Interviewer: The target is a DUF4939 domain-containing protein from Oryzias latipes.

Target sequence: MTERTGHTPDPADPEGLRYAVKQQGIALGRQADALSQVASAQQELFQRLDGLTQSLMDLTGQMAPPAAPLSPEPFHGDVEACGGFLLQCRLLFQQAPRYYNSDLSKITLIINSLRYKALQWAQAFLTTNPVTHLSYEHFIEEFKLNTKNGYYTKNSSQ

Starting minibinder: MNAYEVLFEAEAVALISRYFFKEVAPKVSVEEQLEFLKRMSSIVDFLEKEYVKAEAEEKARRGGN

In silico complex, binder last:
Amino acid sequence: MTERTGHTPDPADPEGLRYAVKQQGIALGRQADALSQVASAQQELFQRLDGLTQSLMDLTGQMAPPAAPLSPEPFHGDVEACGGFLLQCRLLFQQAPRYYNSDLSKITLIINSLRYKALQWAQAFLTTNPVTHLSYEHFIEEFKLNTKNGYYTKNSSQ
Amino acid sequence: MNAYEVLFEAEAVALISRYFFKEVAPKVSVEEQLEFLKRMSSIVDFLEKEYVKAEAEEKARRGGN
Repeated sequence: MTERTGHTPDPADPEGLRYAVKQQGIALGRQADALSQVASAQQELFQRLDGLTQSLMDLTGQMAPPAAPLSPEPFHGDVEACGGFLLQCRLLFQQAPRYYNSDLSKITLIINSLRYKALQWAQAFLTTNPVTHLSYEHFIEEFKLNTKNGYYTKNSSQ
Repeated sequence: MNAYEVLFEAEAVALISRYFFKEVAPKVSVEEQLEFLKRMSSIVDFLEKEYVKAEAEEKARRGGN
């Protein structure tokens, strides 16, 4: 008759309510511990990155500038990846301004980082727009426009 | 990886991580935040090993004089 009332806490009665409140307190304590773990791991990550970056700035300051452009993550033509790719390029330009001091050197970095359909577009574009006469701003405008139009992904000959 | 490539990737990891904690972390679970940190830590592990290799190569170049 009373199996449900004898062994299962009823949230509507005082004992069931006390149990529910205690369980919420335990859950909140676990959340606080997890947030502390995040804060500690976050601090540790940035300390490691700062140390690594400083060591690399010291090392690269002793070296001759690279003969070839450094490559960001390769770009395949996905619209959603375009902003991140261009950000990586801008960071490199800021980090090595003595190496990336002309429109040609900046455009060369980008072309060397393109793959698949993005590279196919660049090859076609450069056939009619010689790189020696091309401004960085014009190249970037055309690059963004062709990426946004989905030209790389929708125009397969199927 | 050469030293310039490692430096670029380290700066990219730092930028992506700052963006994540400013704009993404408030919208996701603590478990997802910890998973992001594990992934970034693994990338930093790799970059630290690549730094050691790049440093050793540069020392060998200069020590060969």

Designer: Every structure and binding effect discussed here is a prediction, and nothing has been measured.

Interviewer: The first trial puts Ala12Ser in the binder's first helix and Leu34Gln in its second. What happens?

Designer: The pair is predicted to be harmless, but no real help, so the starting design remains the incumbent, the best so far. Ser12 touches the target's Thr108, where alanine had no steady partner. Gln34 keeps leucine's contact with target Val38 but loses Gln37.

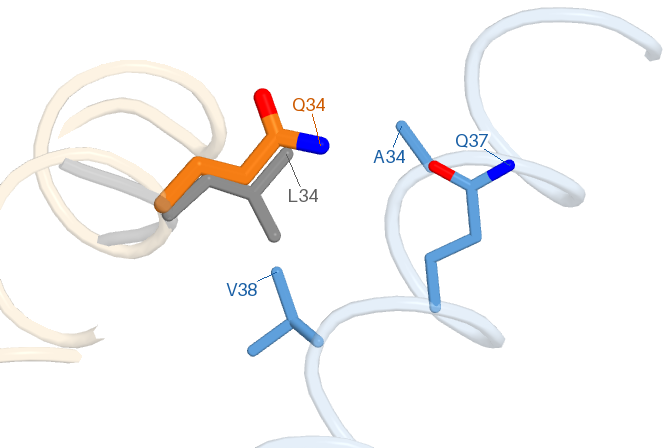
Leu34Gln beside target Ala34, Gln37 and Val38, with the old side chain gray, the new one orange and the target's residues blue. Only one of the repeated predictions is pictured each time, with dashes for its possible hydrogen bonds; the description keeps to bonds found in a majority of the models.

Interviewer: What about Ala12Ser with Ile43Leu, in the second helix?

Designer: Computed binding goes up, and both substitutions enter the incumbent. Ser12 now hydrogen-bonds to the target's Asn112 as well as touching Thr108. Leu43 rests against target Tyr99 and Ser105, where isoleucine made no lasting contact, and binder Phe8 also reaches Asn112. Moving the side chain's branch point may improve the fit at 43, but neither substitution is tested alone.

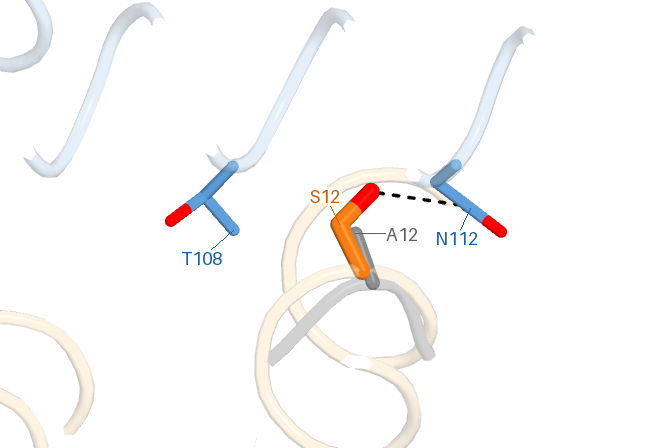
Ala12Ser with target Thr108 and Asn112.

Interviewer: Next come Phe8Tyr in the first helix and Glu48Arg in the second.

Designer: That variant underperforms the incumbent in silico. Phe8 lay against the target's Ser71, Leu109 and Asn112, with a backbone hydrogen bond to Asn112; tyrosine trades all that for Tyr100. Binder Glu48 formed a salt bridge with the target's Arg48, and the substitution replaces that attraction with like charges. Either loss could be responsible.

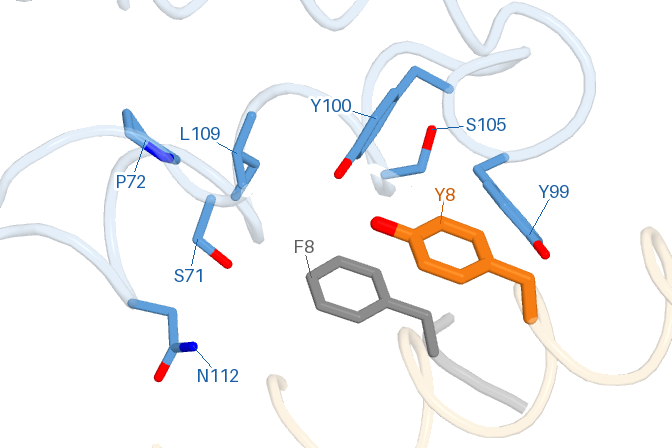
Phe8Tyr among target Ser71, Tyr99, Tyr100, Leu109 and Asn112.

Interviewer: And Ala14Leu alone, in the first helix?

Designer: It is less likely to bind, by the model. Alanine only grazed the target's Phe46 and Leu49, and leucine packs against both. However, binder Phe8 loses Asn112 and binder Glu5 loses Leu70. The extra bulk may nudge the helix out of place, so a local gain in hydrophobic contact need not help the whole interface.

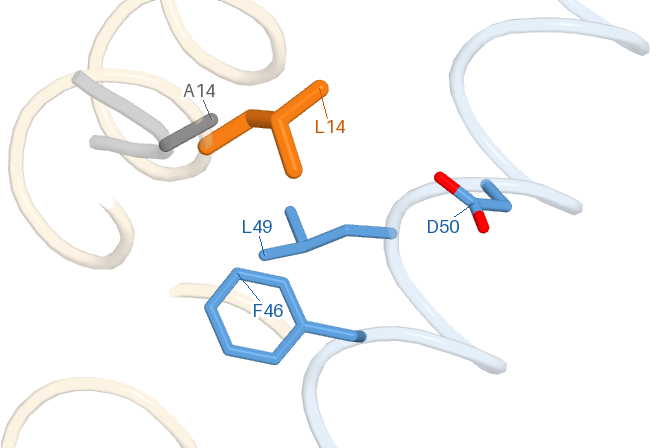
Ala14Leu near target Phe46, Leu49 and Asp50.

Interviewer: How does Leu47Gln fare in the second helix?

Designer: It is predicted to be helpful and joins the incumbent. Leucine simply leaned on the target's Tyr99. Glutamine hydrogen-bonds to that tyrosine and also packs against target Leu52. It seems to suit this spot because its carbon stem can touch a hydrophobic neighbor while its amide meets a polar partner.

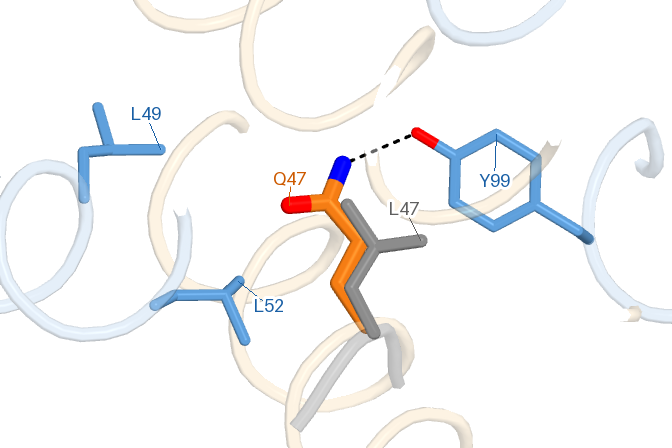
Leu47Gln with target Leu49, Leu52 and Tyr99.

Interviewer: Take Asn2Ala, in the binder's opening loop, with Phe21Tyr in the first helix.

Designer: Computed binding goes down sharply. Position 2 hardly engages the target either way, brushing Leu70 before and Tyr99 after, and both rings at 21 sit against target Gln42. Those contacts don't explain a drop this large.

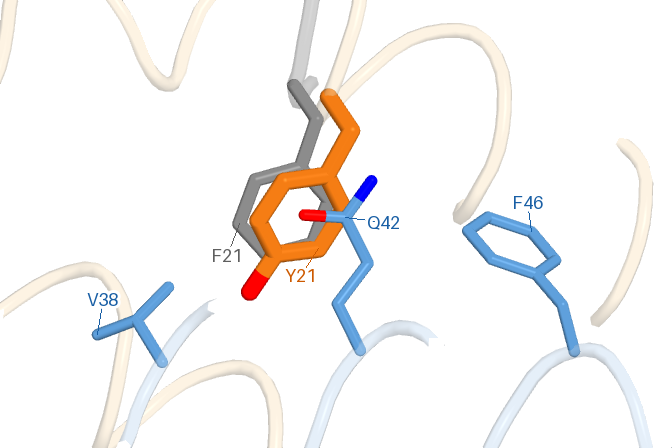
Phe21Tyr beside target Val38, Gln42 and Phe46.

Interviewer: What does Leu37Lys do in the second helix?

Designer: It is predicted to be very harmful. Leu37 nestled among the target's Val38, Ala41, Gln42 and Leu45, whereas the lysine variant has no reliable placement on the target. Burying a charge in that largely hydrophobic patch, with no acidic partner, is the likely problem.

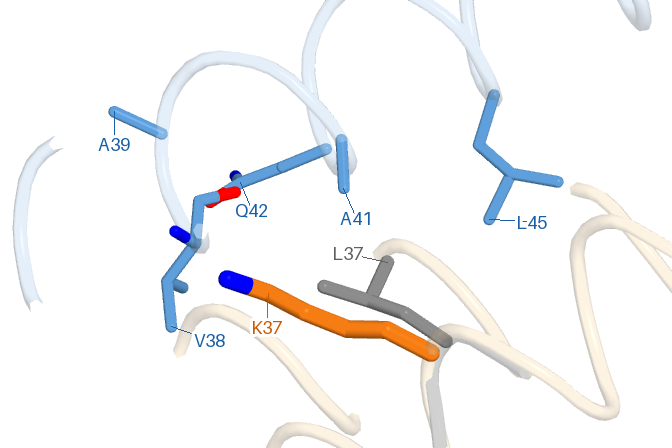
Leu37Lys laid onto the earlier design's pose, with target Val38, Ala41, Gln42 and Leu45.

Interviewer: Suppose Val6Ile in the first helix is paired with Glu58Asp in the second.

Designer: The pair scores far below the incumbent in the predictions. Ile6 keeps valine's contact with the target's Leu56. The shorter Asp58 still reaches target Leu59 but loses Met63, as does binder Ala3. This end of the interface may be loosening, though the blame can't be divided. Even chemically conservative substitutions can be costly.

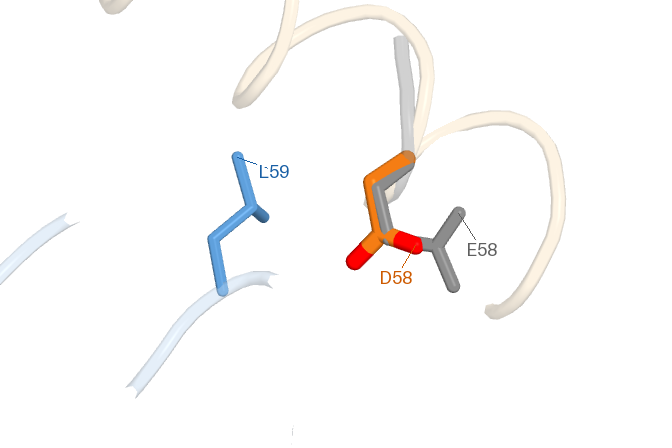
Glu58Asp next to target Leu59.

Interviewer: How about Leu34Phe and Glu48Arg, both in the second helix?

Designer: By the model, that design is much less likely to bind. No dependable pose emerges, so I can only describe what was there before: Leu34 against the target's Gln37 and Val38, and Glu48 paired with its Arg48. This charge reversal has now appeared in two unfavorable variants, which makes it suspect, but the bulky phenylalanine could contribute.

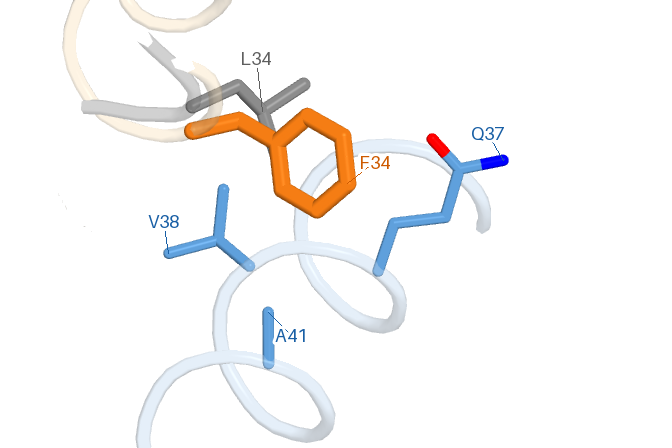
Leu34Phe laid onto the earlier design's pose, with target Gln37, Val38 and Ala41.

Interviewer: Then there is Met1Leu in the opening loop, with Leu15Glu in the first helix.

Designer: Computed binding falls a long way. Met1 touched the target's Ala96 and Tyr99, while leucine meets Arg98 instead. Leu15 packed against target Asn112, which glutamate scarcely reaches, and binder Phe8 loses its backbone hydrogen bond there too. A weakened hold around Asn112 is plausible, but the change at position 1 may also matter.

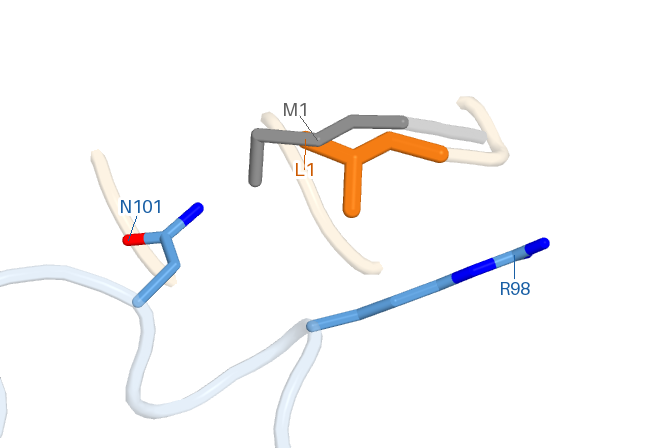
Met1Leu near target Arg98 and Asn101.

Interviewer: What follows from Ser17Thr in the first helix and Gln47Leu in the second?

Designer: Together they are predicted to be harmful. Thr17 retains the target's Phe46 and adds Leu45. Leu47 gives up the hydrogen bond to target Tyr99 and only skims Leu52. That undoes an earlier gain and could account for the decline, leaving threonine's own effect uncertain.

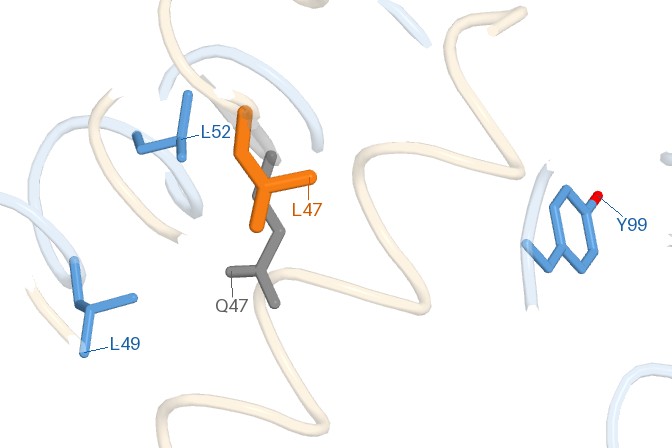
Gln47Leu with target Leu49, Leu52 and Tyr99.

Interviewer: And Tyr4Asp in the first helix, with Ala54Glu in the second?

Designer: The variant underperforms by a wide margin in silico. Tyr4 hydrogen-bonded to the backbone of target Thr60 and Ala64 and packed against Met63, Pro66 and Leu70. Aspartate offers only a hydrogen bond to Gln62, and the binder shifts position. Residue 54 is marginal to target Leu59 in both forms, so I suspect the lost aromatic anchor, though it isn't isolated.

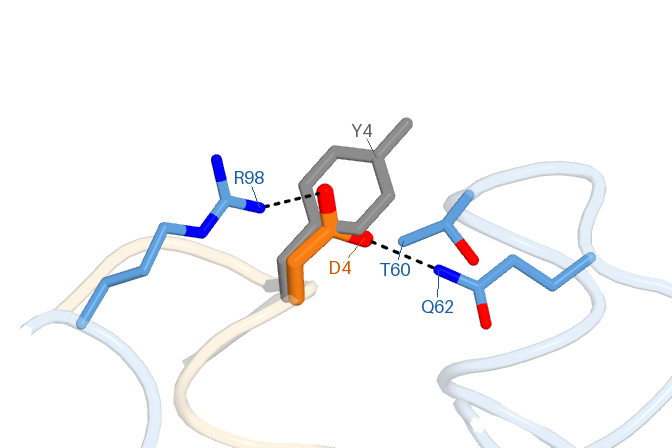
Tyr4Asp with target Thr60, Gln62 and Arg98.

Interviewer: What if Ser12Ala and Gln47Leu restore the starting residues at those positions?

Designer: The model scores that below the incumbent. Ala12 still touches the target's Thr108 but cannot make serine's hydrogen bond to Asn112, and Leu47 again lacks the bond to Tyr99. The result fits a role for both polar side chains, but since leucine at 47 is already less favorable, it doesn't establish serine's share.

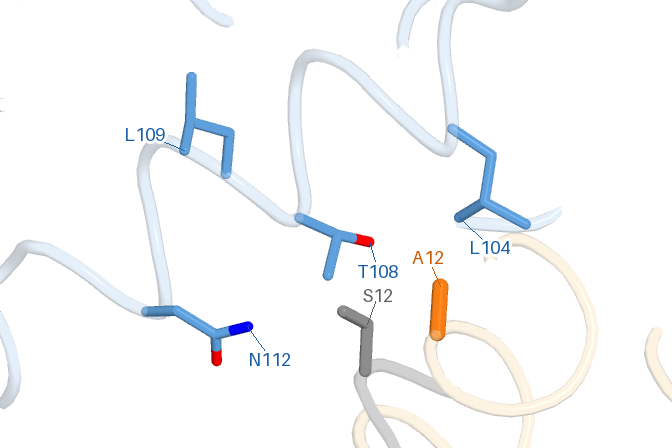
Ser12Ala among target Leu104, Thr108, Leu109 and Asn112.

Interviewer: Where does Phe36Met, in the second helix, come out?

Designer: Computed binding is essentially unchanged, and the incumbent keeps phenylalanine. Methionine preserves the contacts with target Val131 and Thr132 and adds Leu104, while binder Arg39 and Met40 lose that same leucine. The packing appears to be redistributed, which suggests that this position needs no aromatic ring.

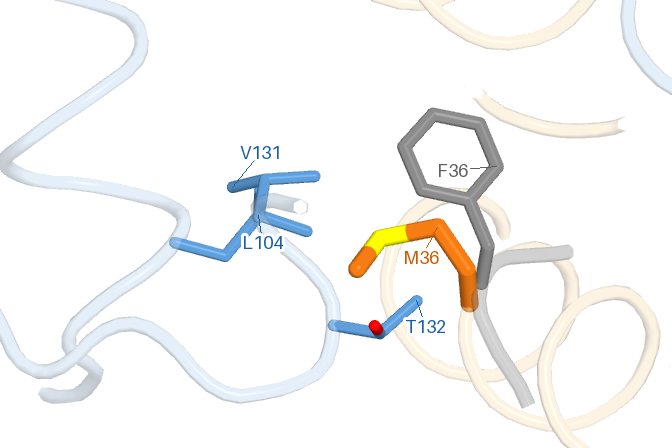
Phe36Met with target Leu104, Val131 and Thr132.

Interviewer: Consider Glu9Pro in the first helix together with Leu34Gln.

Designer: This design outperforms the incumbent in silico and replaces it, carrying both substitutions forward. Glu9 touched the target's Tyr99, Tyr100 and Leu109 and hydrogen-bonded to Tyr100; proline keeps only Tyr99. Gln34 again holds Val38 and lets go of Gln37. Elsewhere, binder Tyr4 gains Pro65 and Ile16 gains Val131, but Leu7 loses Thr53 and Met57. The contacts give no clear reason for the improvement, and proline usually strains a helix.

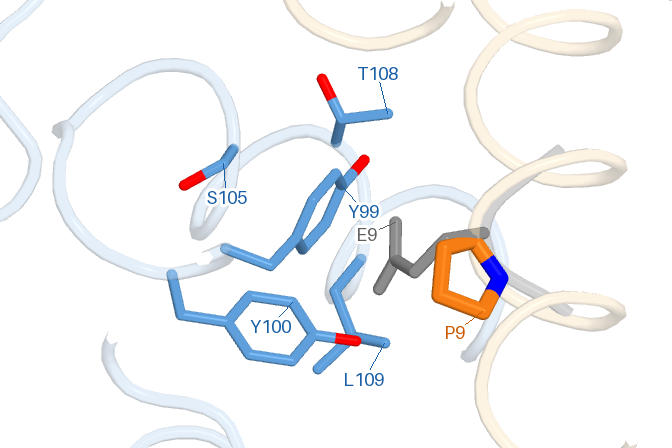
Glu9Pro near target Tyr99, Tyr100, Ser105, Thr108 and Leu109.

Interviewer: What about Ala10Met in the first helix and Ser41Glu in the second?

Designer: They leave the design far less likely to bind, by the model. Met10 adds the target's Leu49 to alanine's contact with Leu52. Ser41 hydrogen-bonded to target Arg48, but glutamate hardly touches it despite the opposite charge. Both substitutions enlarge small residues facing the target's helix, so crowding is a reasonable guess.

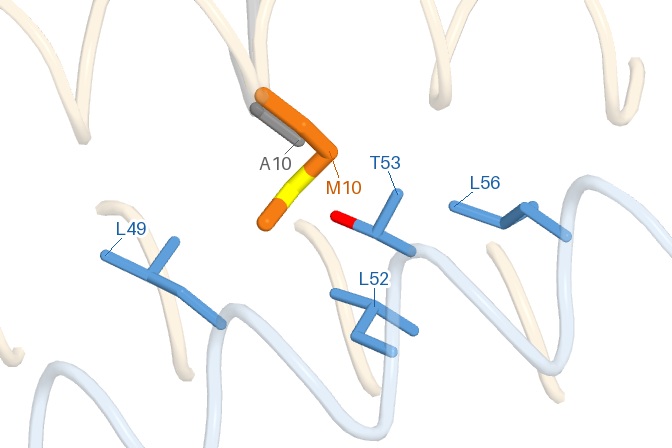
Ala10Met with target Leu49, Leu52, Thr53 and Leu56.

Interviewer: And Gln34Leu on its own?

Designer: It is predicted to be neutral, so glutamine stays. Leucine regains the target's Gln37 alongside Val38 with no evident benefit. Because position 34 accepts either residue, the earlier gain from the pair probably belongs to Glu9Pro, perhaps through removing a charge near target Leu109 or adjusting the helix.

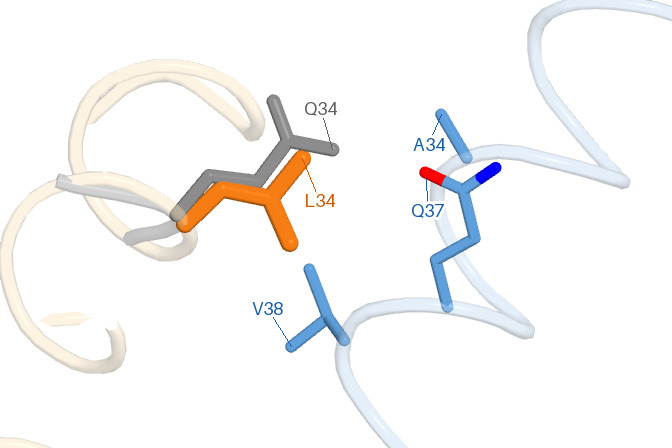
Gln34Leu beside target Ala34, Gln37 and Val38.

Interviewer: Which design is best overall?

Designer: The incumbent carrying Glu9Pro, Ala12Ser, Leu34Gln, Ile43Leu and Leu47Gln. In silico it scores far above the start, and its interface is predicted with confidence.

Final sequence: MNAYEVLFPAESVALISRYFFKEVAPKVSVEEQQEFLKRMSSLVDFQEKEYVKAEAEEKARRGGN

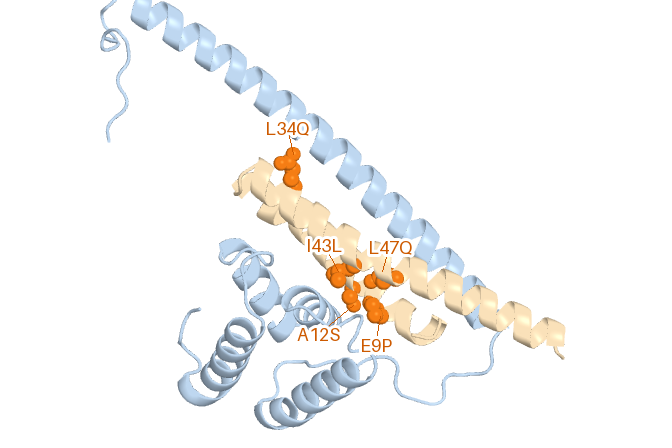
The whole final complex, with the target pale blue, the binder pale orange and the side chains that differ from the start as orange spheres.

Interviewer: So what does this target want from a binder?

Designer: The predictions favor hydrophobic packing along the target helix from Val38 to Leu59, supported by well-placed polar groups. The clearest single-substitution evidence is for binder Leu37 in the patch around target Val38 and Leu45, Gln47 bonding to target Tyr99, and a small alanine at 14.

Paired substitutions suggest, less firmly, keeping binder Tyr4 against the target loop around Ala64, and Phe8, Ser12 and Leu15 around target Asn112. They also favor binder Leu43 and Pro9 near target Tyr99, and Ser41 and an acidic Glu48 facing target Arg48. Binder position 34 tolerates leucine or glutamine, and 36 phenylalanine or methionine.

The predictions argue against a positive charge at binder position 37, and probably at 48, and against extra bulk at 14 and perhaps 10 or 41. Shortening Tyr4 or Glu58 also looks risky. An added contact is worth having only if the rest of the interface holds.